Interviewer: The target is elongation factor Tu from Capnocytophaga, possibly just one domain: MRINANLFLYKEGRKTPFSNGYRPLFSINGKNYSGEIHLKDRNYLSPGEKSIVKIVFFHDYLELQVGEILYFSEDTRIILGEIEVLEID

The starting design is a 90-residue minibinder: MSRLERAIRDLADEAVRVRRAVDEAEVVSREAYEEVERAAREVQRRVDELRRRVAPGDDEGQQLLLHAEVQMEDALRIARAKLEAEERAQ

This is the structural model for those sequences.
């Protein structure tokens, strides 16, 4: 399943930038799902920055809605940032 | 939370800790890289063991095991890149 989203990496989220292909966990209906982030016109995204990205979820079907806010983490507890769903393919 | 679910989360958390340590390290020696390789093999062994126990409909369990694999793949990639940079600097 693929979406376009506006991603915000919190300033205090990661200590390092992430690059194309970053796979954090997204919290969806209280469960965690891996999603691969594809950057457009850049090679990395730094803490505190925002970008429109494509996200490819491994799971074939997720109940998502345009305008929905999802939080992402790596350790399932500490939120590193958020996305707003812009388009569902 | 079941014992299986806890084991899966603990393994994924361990993989994240390894990847973060490598990502935040200023320098990775040959010895440190070899430690990451050993950790990656052990994590994969544990992933394989736990995956056999995950019920077909346990989507989150599968996603967390995938997450552990991805974290170790990234750890190895970053560690190798830093080792190569260190060896070039000598």
């Amino acid at each position: 399943m693929r979406i376009n989203a506006n991603l915000f990496l919190y300033k205090e989220g990661r200590k390092t930038p992430f690059s194309n292909g970053y796979r954090p966990l997204f919290s969806i209906n209280g469960k965690n799902y891996s999603g691969e982030i594809h950057l457009k016109d850049r090679n990395y995204l730094s803490p505190g920055e925002k970008s429109i990205v494509k996200i490819v979820f491994f799971h074939d079907y997720l109940e998502l809605q345009v305008g929905e806010i999802l939080y992402f983490s790596e350790d399932t507890r500490i939120i590193l940032g958020e996305i707003e769903v812009l388009e569902i393919d | 939370m079941s014992r299986l679910e806890r084991a899966i989360r603990d393994l994924a958390d361990e993989a994240v800790r390894v990847r973060r340590a490598v990502d935040e390290a200023e320098v990775v020696s040959r010895e440190a890289y070899e430690e990451v390789e050993r950790a990656a093999r052990e994590v994969q062994r544990r992933v394989d063991e736990l995956r056999r126990r995950v019920a077909p409909g346990d989507d989150e369990g599968q996603q967390l095991l995938l997450h552990a694999e991805v974290q170790m793949e990234d750890a190895l990639r970053i560690a190798r890149a830093k080792l190569e940079a260190e060896e070039r600097a000598q």

Where do they meet?

Designer: The binder's first helix lies against the target's loops at Arg14 to Thr16 and Glu74 to Thr76. Its third helix crosses the target's Arg23 to Leu25, Lys31 to Ser34, Phe58 and His59. All structures and interface outcomes here are computed predictions, not measurements.

Interviewer: What does phenylalanine in place of Asp59 do? That third-helix aspartate touches and hydrogen-bonds to the target's His59.

Designer: Computed binding holds steady. The ring only grazes the histidine, so the hydrogen bond seems dispensable.

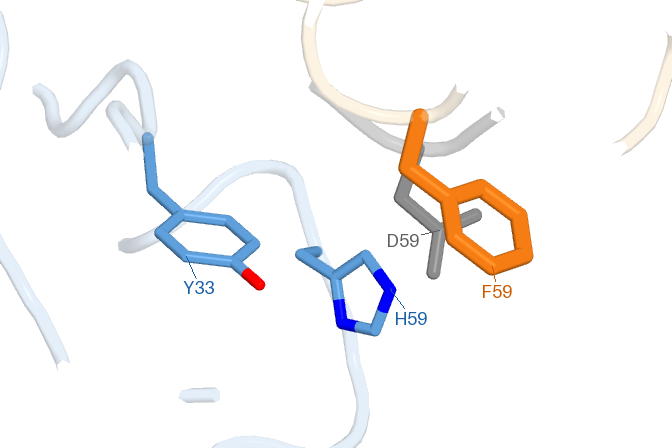
Phenylalanine in place of Asp59 near the target's Tyr33 and His59, with the old side chain gray, the new orange and target residues blue. The close-ups each come from a single predicted structure, whose polar contacts are dashed; the text follows the consensus of the predictions, so the two can differ.

Interviewer: On the first helix, Arg20 forms salt bridges with the target's Glu74 and Asp75, and Glu24 touches its Lys15. What about phenylalanine in place of Arg20 with aspartate in place of Glu24?

Designer: A large predicted loss, with no reliable docking. Removing a positive charge from that acidic loop may be responsible, though the substitutions aren't separated.

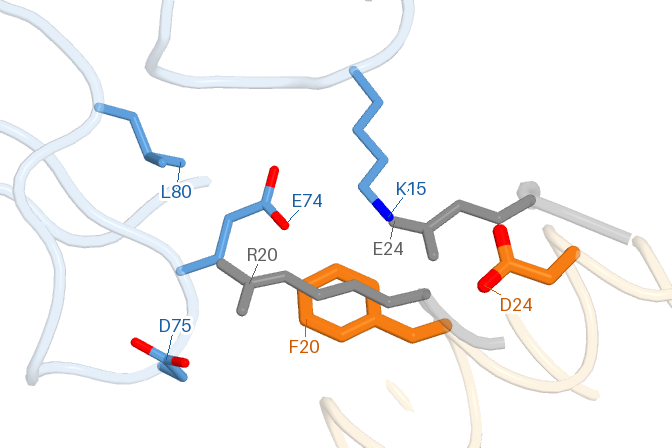
Phenylalanine at 20 and aspartate at 24, with the target's Lys15, Glu74, Asp75 and Leu80.

Interviewer: And methionine in place of Val16, which touches the target's Glu74, plus tyrosine in place of Glu24?

Designer: Computed binding goes down. Methionine keeps that contact and tyrosine meets the target's Lys15 and Thr16, but the binder's Arg19 loses its salt bridge to Glu74. Added bulk may shift the helix.

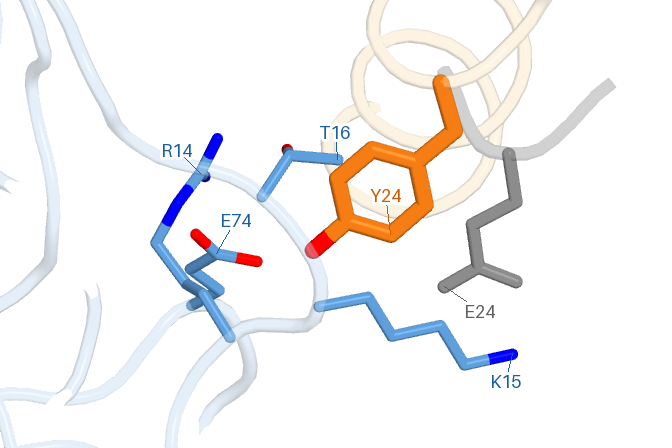
Tyrosine in place of Glu24, with the target's Arg14, Lys15, Thr16 and Glu74.

Interviewer: Arg9, on the first helix, hydrogen-bonds to the target's Thr76. How does tyrosine in place of Arg9 fare?

Designer: Predicted affinity hardly moves. The ring rests against the threonine, apparently a fair trade for the hydrogen bond.

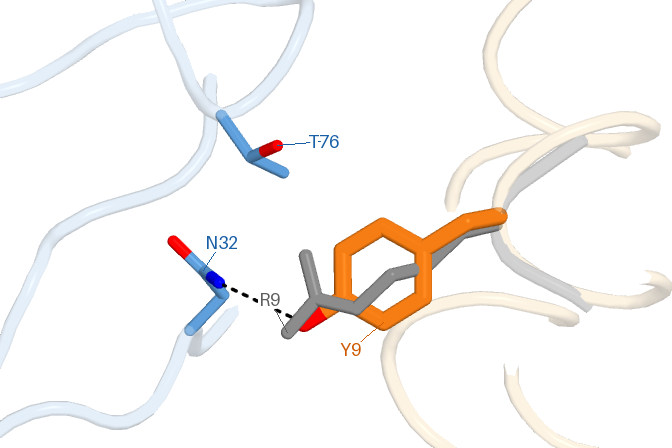
Tyrosine in place of Arg9, with the target's Asn32 and Thr76.

Interviewer: His67, on the third helix, sits against the target's Pro24 and Leu25 and hydrogen-bonds to its Glu74 backbone. Suppose we put alanine in place of His67 and tyrosine in place of Asp59?

Designer: That design is far less likely to bind, by the model, and finds no convincing position. Since position 59 has already tolerated a ring, I suspect the gap left by removing the histidine.

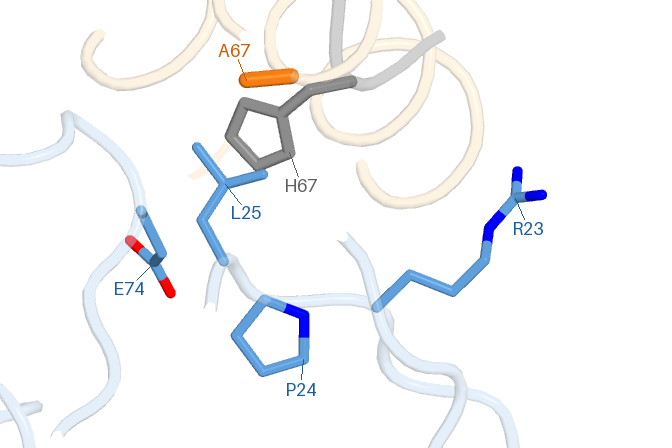
Alanine in place of His67, with the target's Arg23, Pro24, Leu25 and Glu74.

Interviewer: What about phenylalanine in place of Arg9 with glutamate in place of Gln63? That third-helix glutamine contacts the target's Tyr33 and hydrogen-bonds to its Ser34 backbone.

Designer: A predicted gain, and this becomes the parent sequence. Phenylalanine leans on the target's Thr76, while glutamate keeps the glutamine's contacts and adds the target's Phe58. Extra packing may help, but neither substitution can claim the credit.

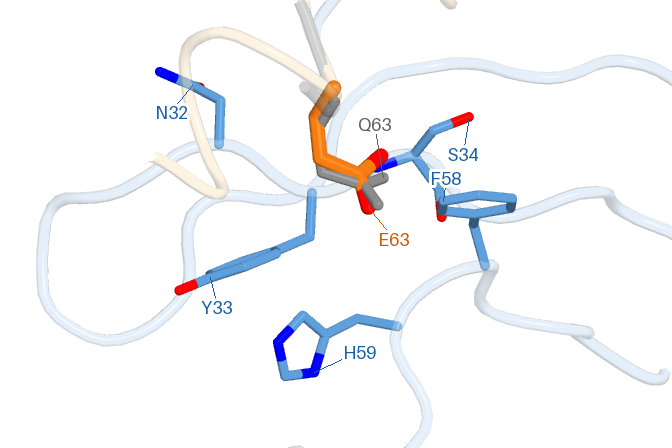
Glutamate in place of Gln63, with the target's Asn32, Tyr33, Ser34, Phe58 and His59.

Interviewer: Take phenylalanine in place of both His67 and Val70. The valine touches the target's Arg23.

Designer: Computed binding is essentially unchanged. The ring at 67 covers the target's Pro24, Leu25 and Glu74, and the one at 70 meets its Arg23 and Ser34. Packing may compensate for the histidine's hydrogen bond.

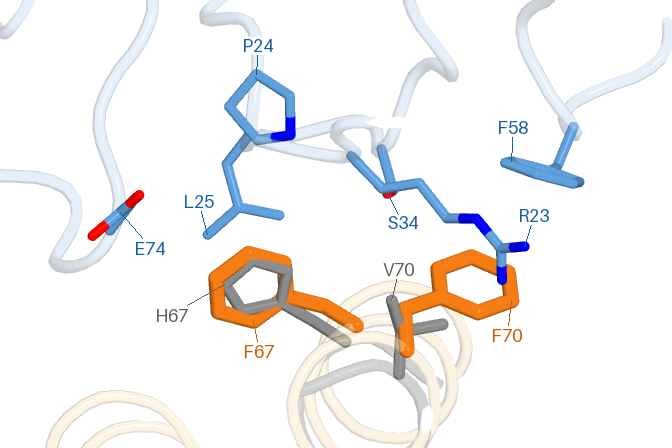
Phenylalanines at 67 and 70, with the target's Arg23, Pro24, Leu25, Ser34, Phe58 and Glu74.

Interviewer: And alanine in place of Val16, against the target's Glu74?

Designer: It is expected to enhance affinity greatly, giving a new parent sequence. Alanine touches the target's Glu74 and Asp75, and the binder's Asp13 now hydrogen-bonds to the target's Thr76. The smaller side chain probably lets the helix settle closer to that loop.

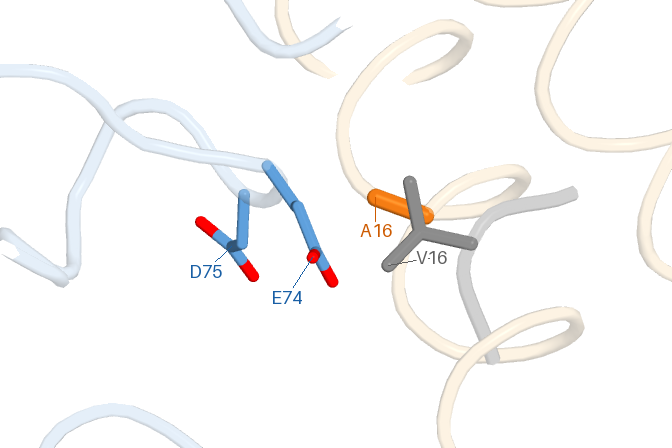
Alanine in place of Val16, with the target's Glu74 and Asp75.

Interviewer: The binder's Glu63 now touches the target's Tyr33 and hydrogen-bonds to the backbone at Ser34 and His59. What happens with glutamine in place of Glu63?

Designer: No real predicted change. Glutamine keeps the target's Tyr33 and Ser34, and trades the His59 bond for contact with Phe58. The negative charge appears unnecessary.

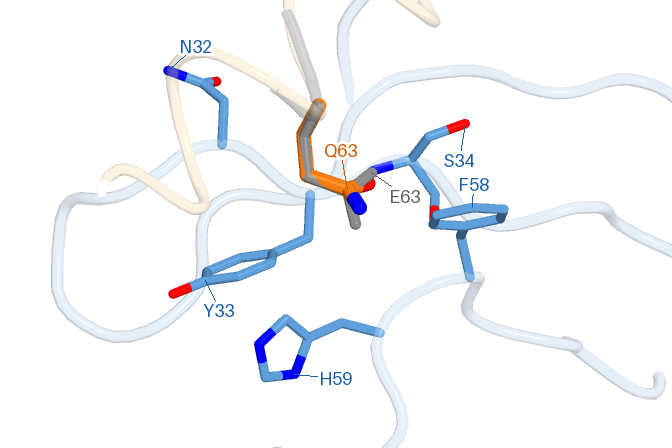
Glutamine in place of Glu63, with the target's Asn32, Tyr33, Ser34, Phe58 and His59.

Interviewer: How about asparagine in place of Glu63, with glutamate in place of Ile78, which has no lasting target contact?

Designer: A predicted loss. Asparagine hydrogen-bonds to the target's Asn32 and Ser34, but the binder's Arg19 and Leu64 lose contacts. The shorter side chain may pull the binder out of position, or Glu78, still off the interface, may unsettle its helix.

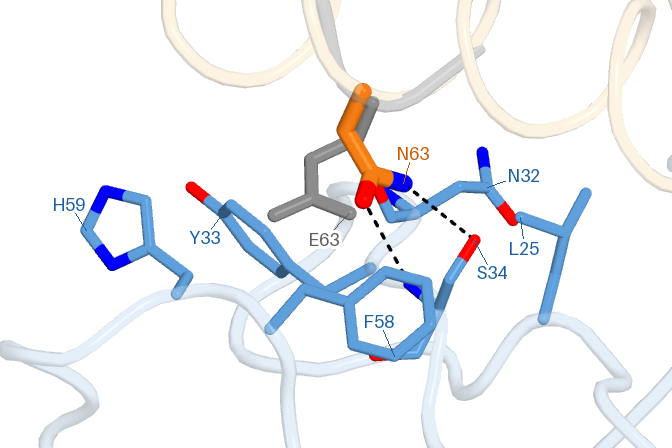
Asparagine in place of Glu63, with the target's Leu25, Asn32, Tyr33, Ser34, Phe58 and His59.

Interviewer: Phe9 rests on the target's Thr76. What does tyrosine in place of Phe9 do?

Designer: The design is about as likely to bind, by the model. Tyrosine keeps that contact and hydrogen-bonds to the target's Asn32, while the binder's Leu64 loses touch with that asparagine. The effects may cancel.

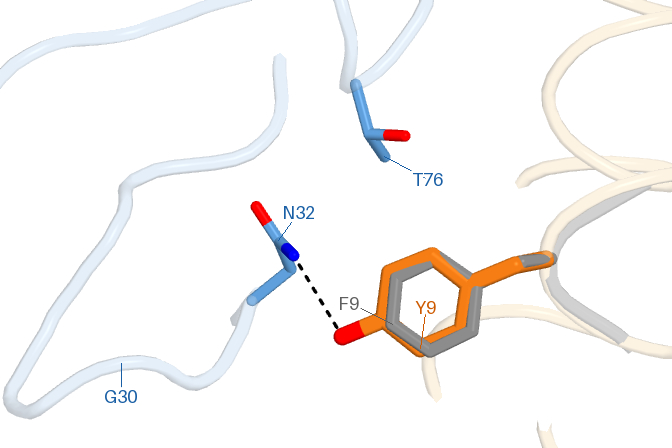
Tyrosine in place of Phe9, with the target's Gly30, Asn32 and Thr76.

Interviewer: Glu60, on the third helix, touches the target's Lys31 and hydrogen-bonds to its Asn32. What about aspartate in place of Glu60 with lysine in place of Glu63?

Designer: Computed binding goes down sharply, and the placement becomes uncertain. Aspartate may be too short for those bonds, and lysine cannot accept hydrogen bonds as glutamate does. Either could matter.

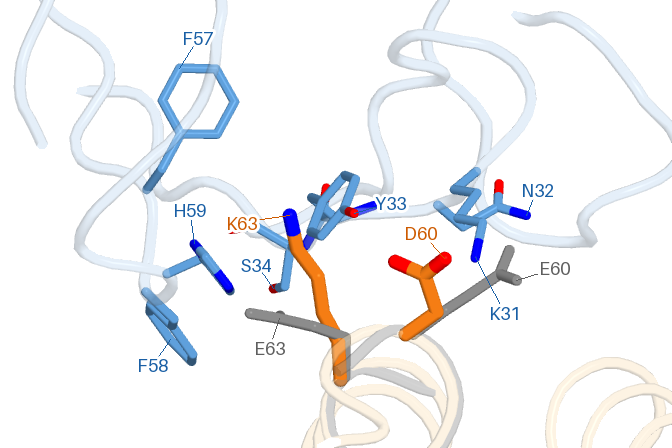
Aspartate at 60 and lysine at 63, overlaid on the parent's pose, with the target's Lys31 to Ser34 and Phe57 to His59.

Interviewer: Consider glutamine in place of Glu63 together with leucine in place of Val70, beside the target's Arg23.

Designer: This design is more likely to bind, by the model, and becomes the parent sequence. Leucine touches the target's Phe58 as well as Arg23, and the binder's Gln71 hydrogen-bonds to that arginine's backbone. Glutamine alone was neutral, so leucine's longer nonpolar reach is the likely cause.

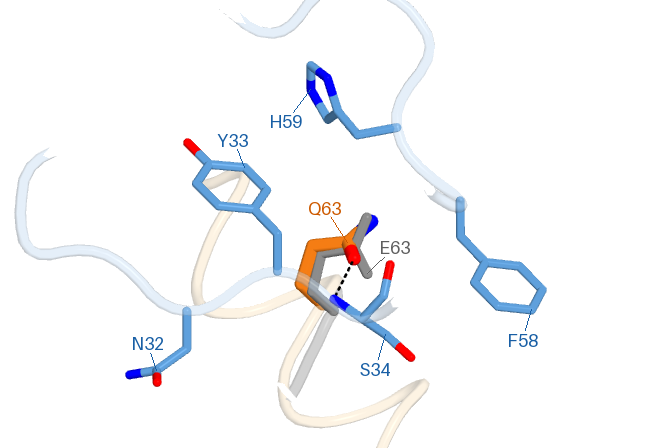
Glutamine in place of Glu63, with the target's Asn32, Tyr33, Ser34, Phe58 and His59.

Interviewer: And aspartate in place of Glu24, by the target's Lys15, with phenylalanine in place of Glu60, by its Lys31 and Asn32?

Designer: The pair is expected to reduce affinity severely, and no dependable complex emerges. Phenylalanine cannot make glutamate's hydrogen bonds, but aspartate at 24 also featured in an earlier large loss, so the blame is unclear.

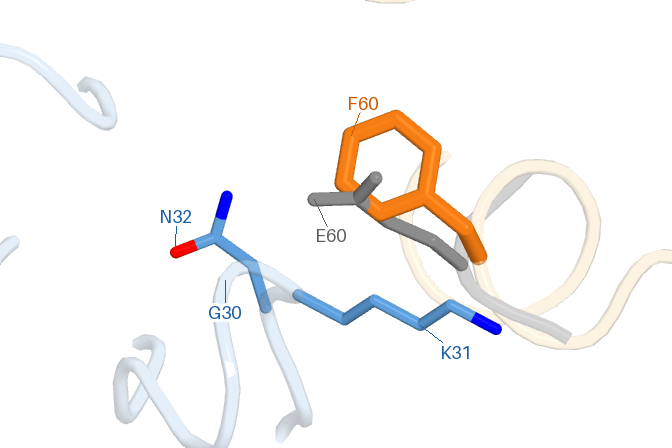
Phenylalanine in place of Glu60, with the target's Gly30, Lys31 and Asn32.

Interviewer: Phe9 and Ala16 both lie against the target's loop from Glu74 to Thr76. What about glutamate in place of Phe9 and glycine in place of Ala16?

Designer: Computed binding goes down. Both only brush the loop, and the binder's Arg17 loses its salt bridge to the target's Asp75. Reduced packing is a plausible cause, and glycine can also loosen a helix.

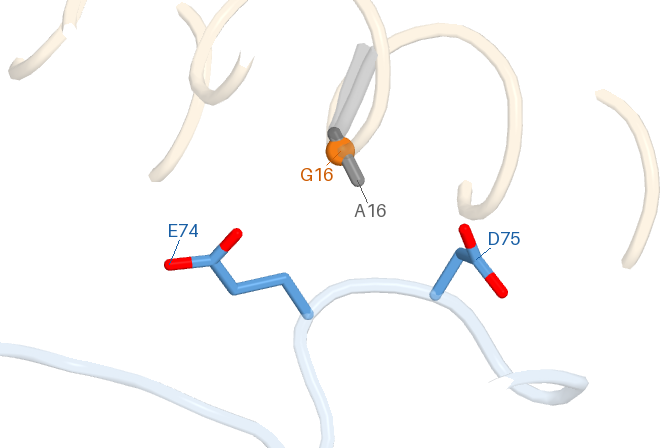
Glycine in place of Ala16, with the target's Glu74 and Asp75.

Interviewer: Suppose phenylalanine goes in place of Leu70, against the target's Arg23 and Phe58, and glutamate in place of Ala21, which has no stable target contact?

Designer: Predicted affinity stays level. Phenylalanine keeps both of leucine's partners and glutamate stays clear of the target, suggesting that either large nonpolar residue suits position 70.

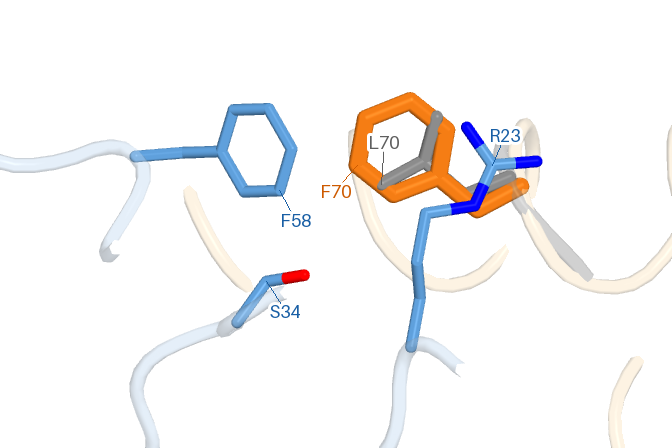
Phenylalanine in place of Leu70, with the target's Arg23, Ser34 and Phe58.

Interviewer: Arg20 pairs with the target's Glu74, and Gln63 meets its Tyr33 and Ser34. How do lysine in place of Arg20 and tryptophan in place of Gln63 fare?

Designer: They bring a large predicted loss. Lysine holds no lasting contact despite its charge. Tryptophan touches the target's Tyr33, Phe58 and His59 but lacks the Ser34 hydrogen bond. Losing either polar anchor could explain it.

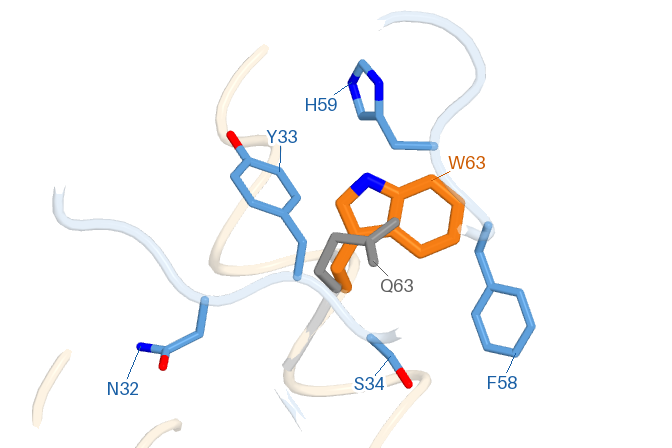
Tryptophan in place of Gln63, with the target's Asn32, Tyr33, Ser34, Phe58 and His59.

Interviewer: What about aspartate in place of Glu60, which bonds to the target's Asn32, and isoleucine in place of His67, which covers its Pro24 and Leu25?

Designer: Binding is much less likely, by the model, with no trustworthy arrangement. Aspartate may again fall short, or branched isoleucine may fit poorly where flat rings have fitted.

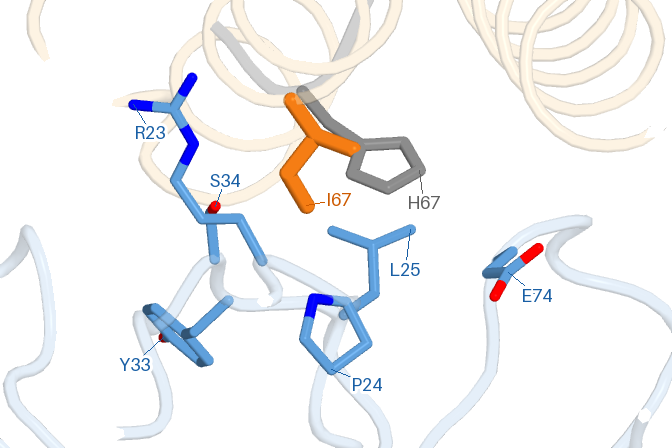
Isoleucine in place of His67, overlaid on the parent's pose, with the target's Arg23 to Leu25, Tyr33, Ser34 and Glu74.

Interviewer: And asparagine in place of His67, with phenylalanine in place of the neighbouring Leu70?

Designer: That is expected to reduce affinity. Asparagine touches the target's Leu25 and bonds to its Arg23 backbone, but gives up Pro24 and Glu74. Phenylalanine meets the target's Arg23, Ser34 and Phe58 and was tolerated before, so the missing ring at 67 is the likelier cause.

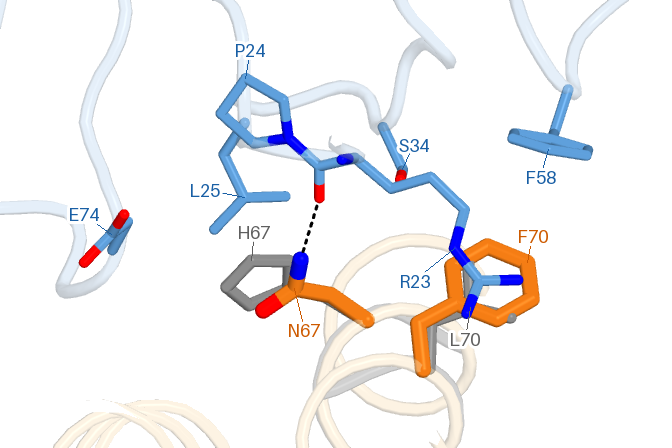
Asparagine at 67 and phenylalanine at 70, with the target's Arg23 to Leu25, Ser34, Phe58 and Glu74.

Interviewer: Which design comes out best?

Designer: The one with phenylalanine in place of Arg9, alanine in place of Val16 and leucine in place of Val70, with Gln63 restored. It shows a large predicted gain over the start and a confidently modelled interface: MSRLERAIFDLADEAARVRRAVDEAEVVSREAYEEVERAAREVQRRVDELRRRVAPGDDEGQQLLLHAELQMEDALRIARAKLEAEERAQ

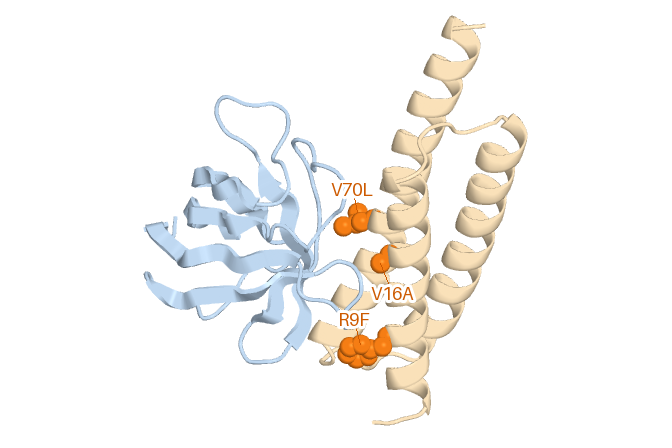
The final complex, with the target pale blue, the binder pale orange and side chains that differ from the start as orange spheres.

Interviewer: So what does this target want from a binder?

Designer: On the first helix, the predictions favor alanine at 16, the clearest single gain, tucked against the target's Glu74 and Asp75. They also favor keeping Arg20 for that acidic loop, and accept an aromatic ring at 9 over the target's Thr76.

On the third helix, they favor glutamate at 60 for the target's Asn32, and glutamine or glutamate at 63 for its Ser34 backbone. Position 67 seems to need a flat ring over the target's Pro24 and Leu25, and position 70 suits leucine or phenylalanine against its Arg23 and Phe58.

The cautions come from paired substitutions, so they are less certain. The predictions argue against bulk or glycine at 16, replacing Arg20, Glu24 or Glu60, putting a shorter, positive or bulky residue at 63, and removing the ring at 67.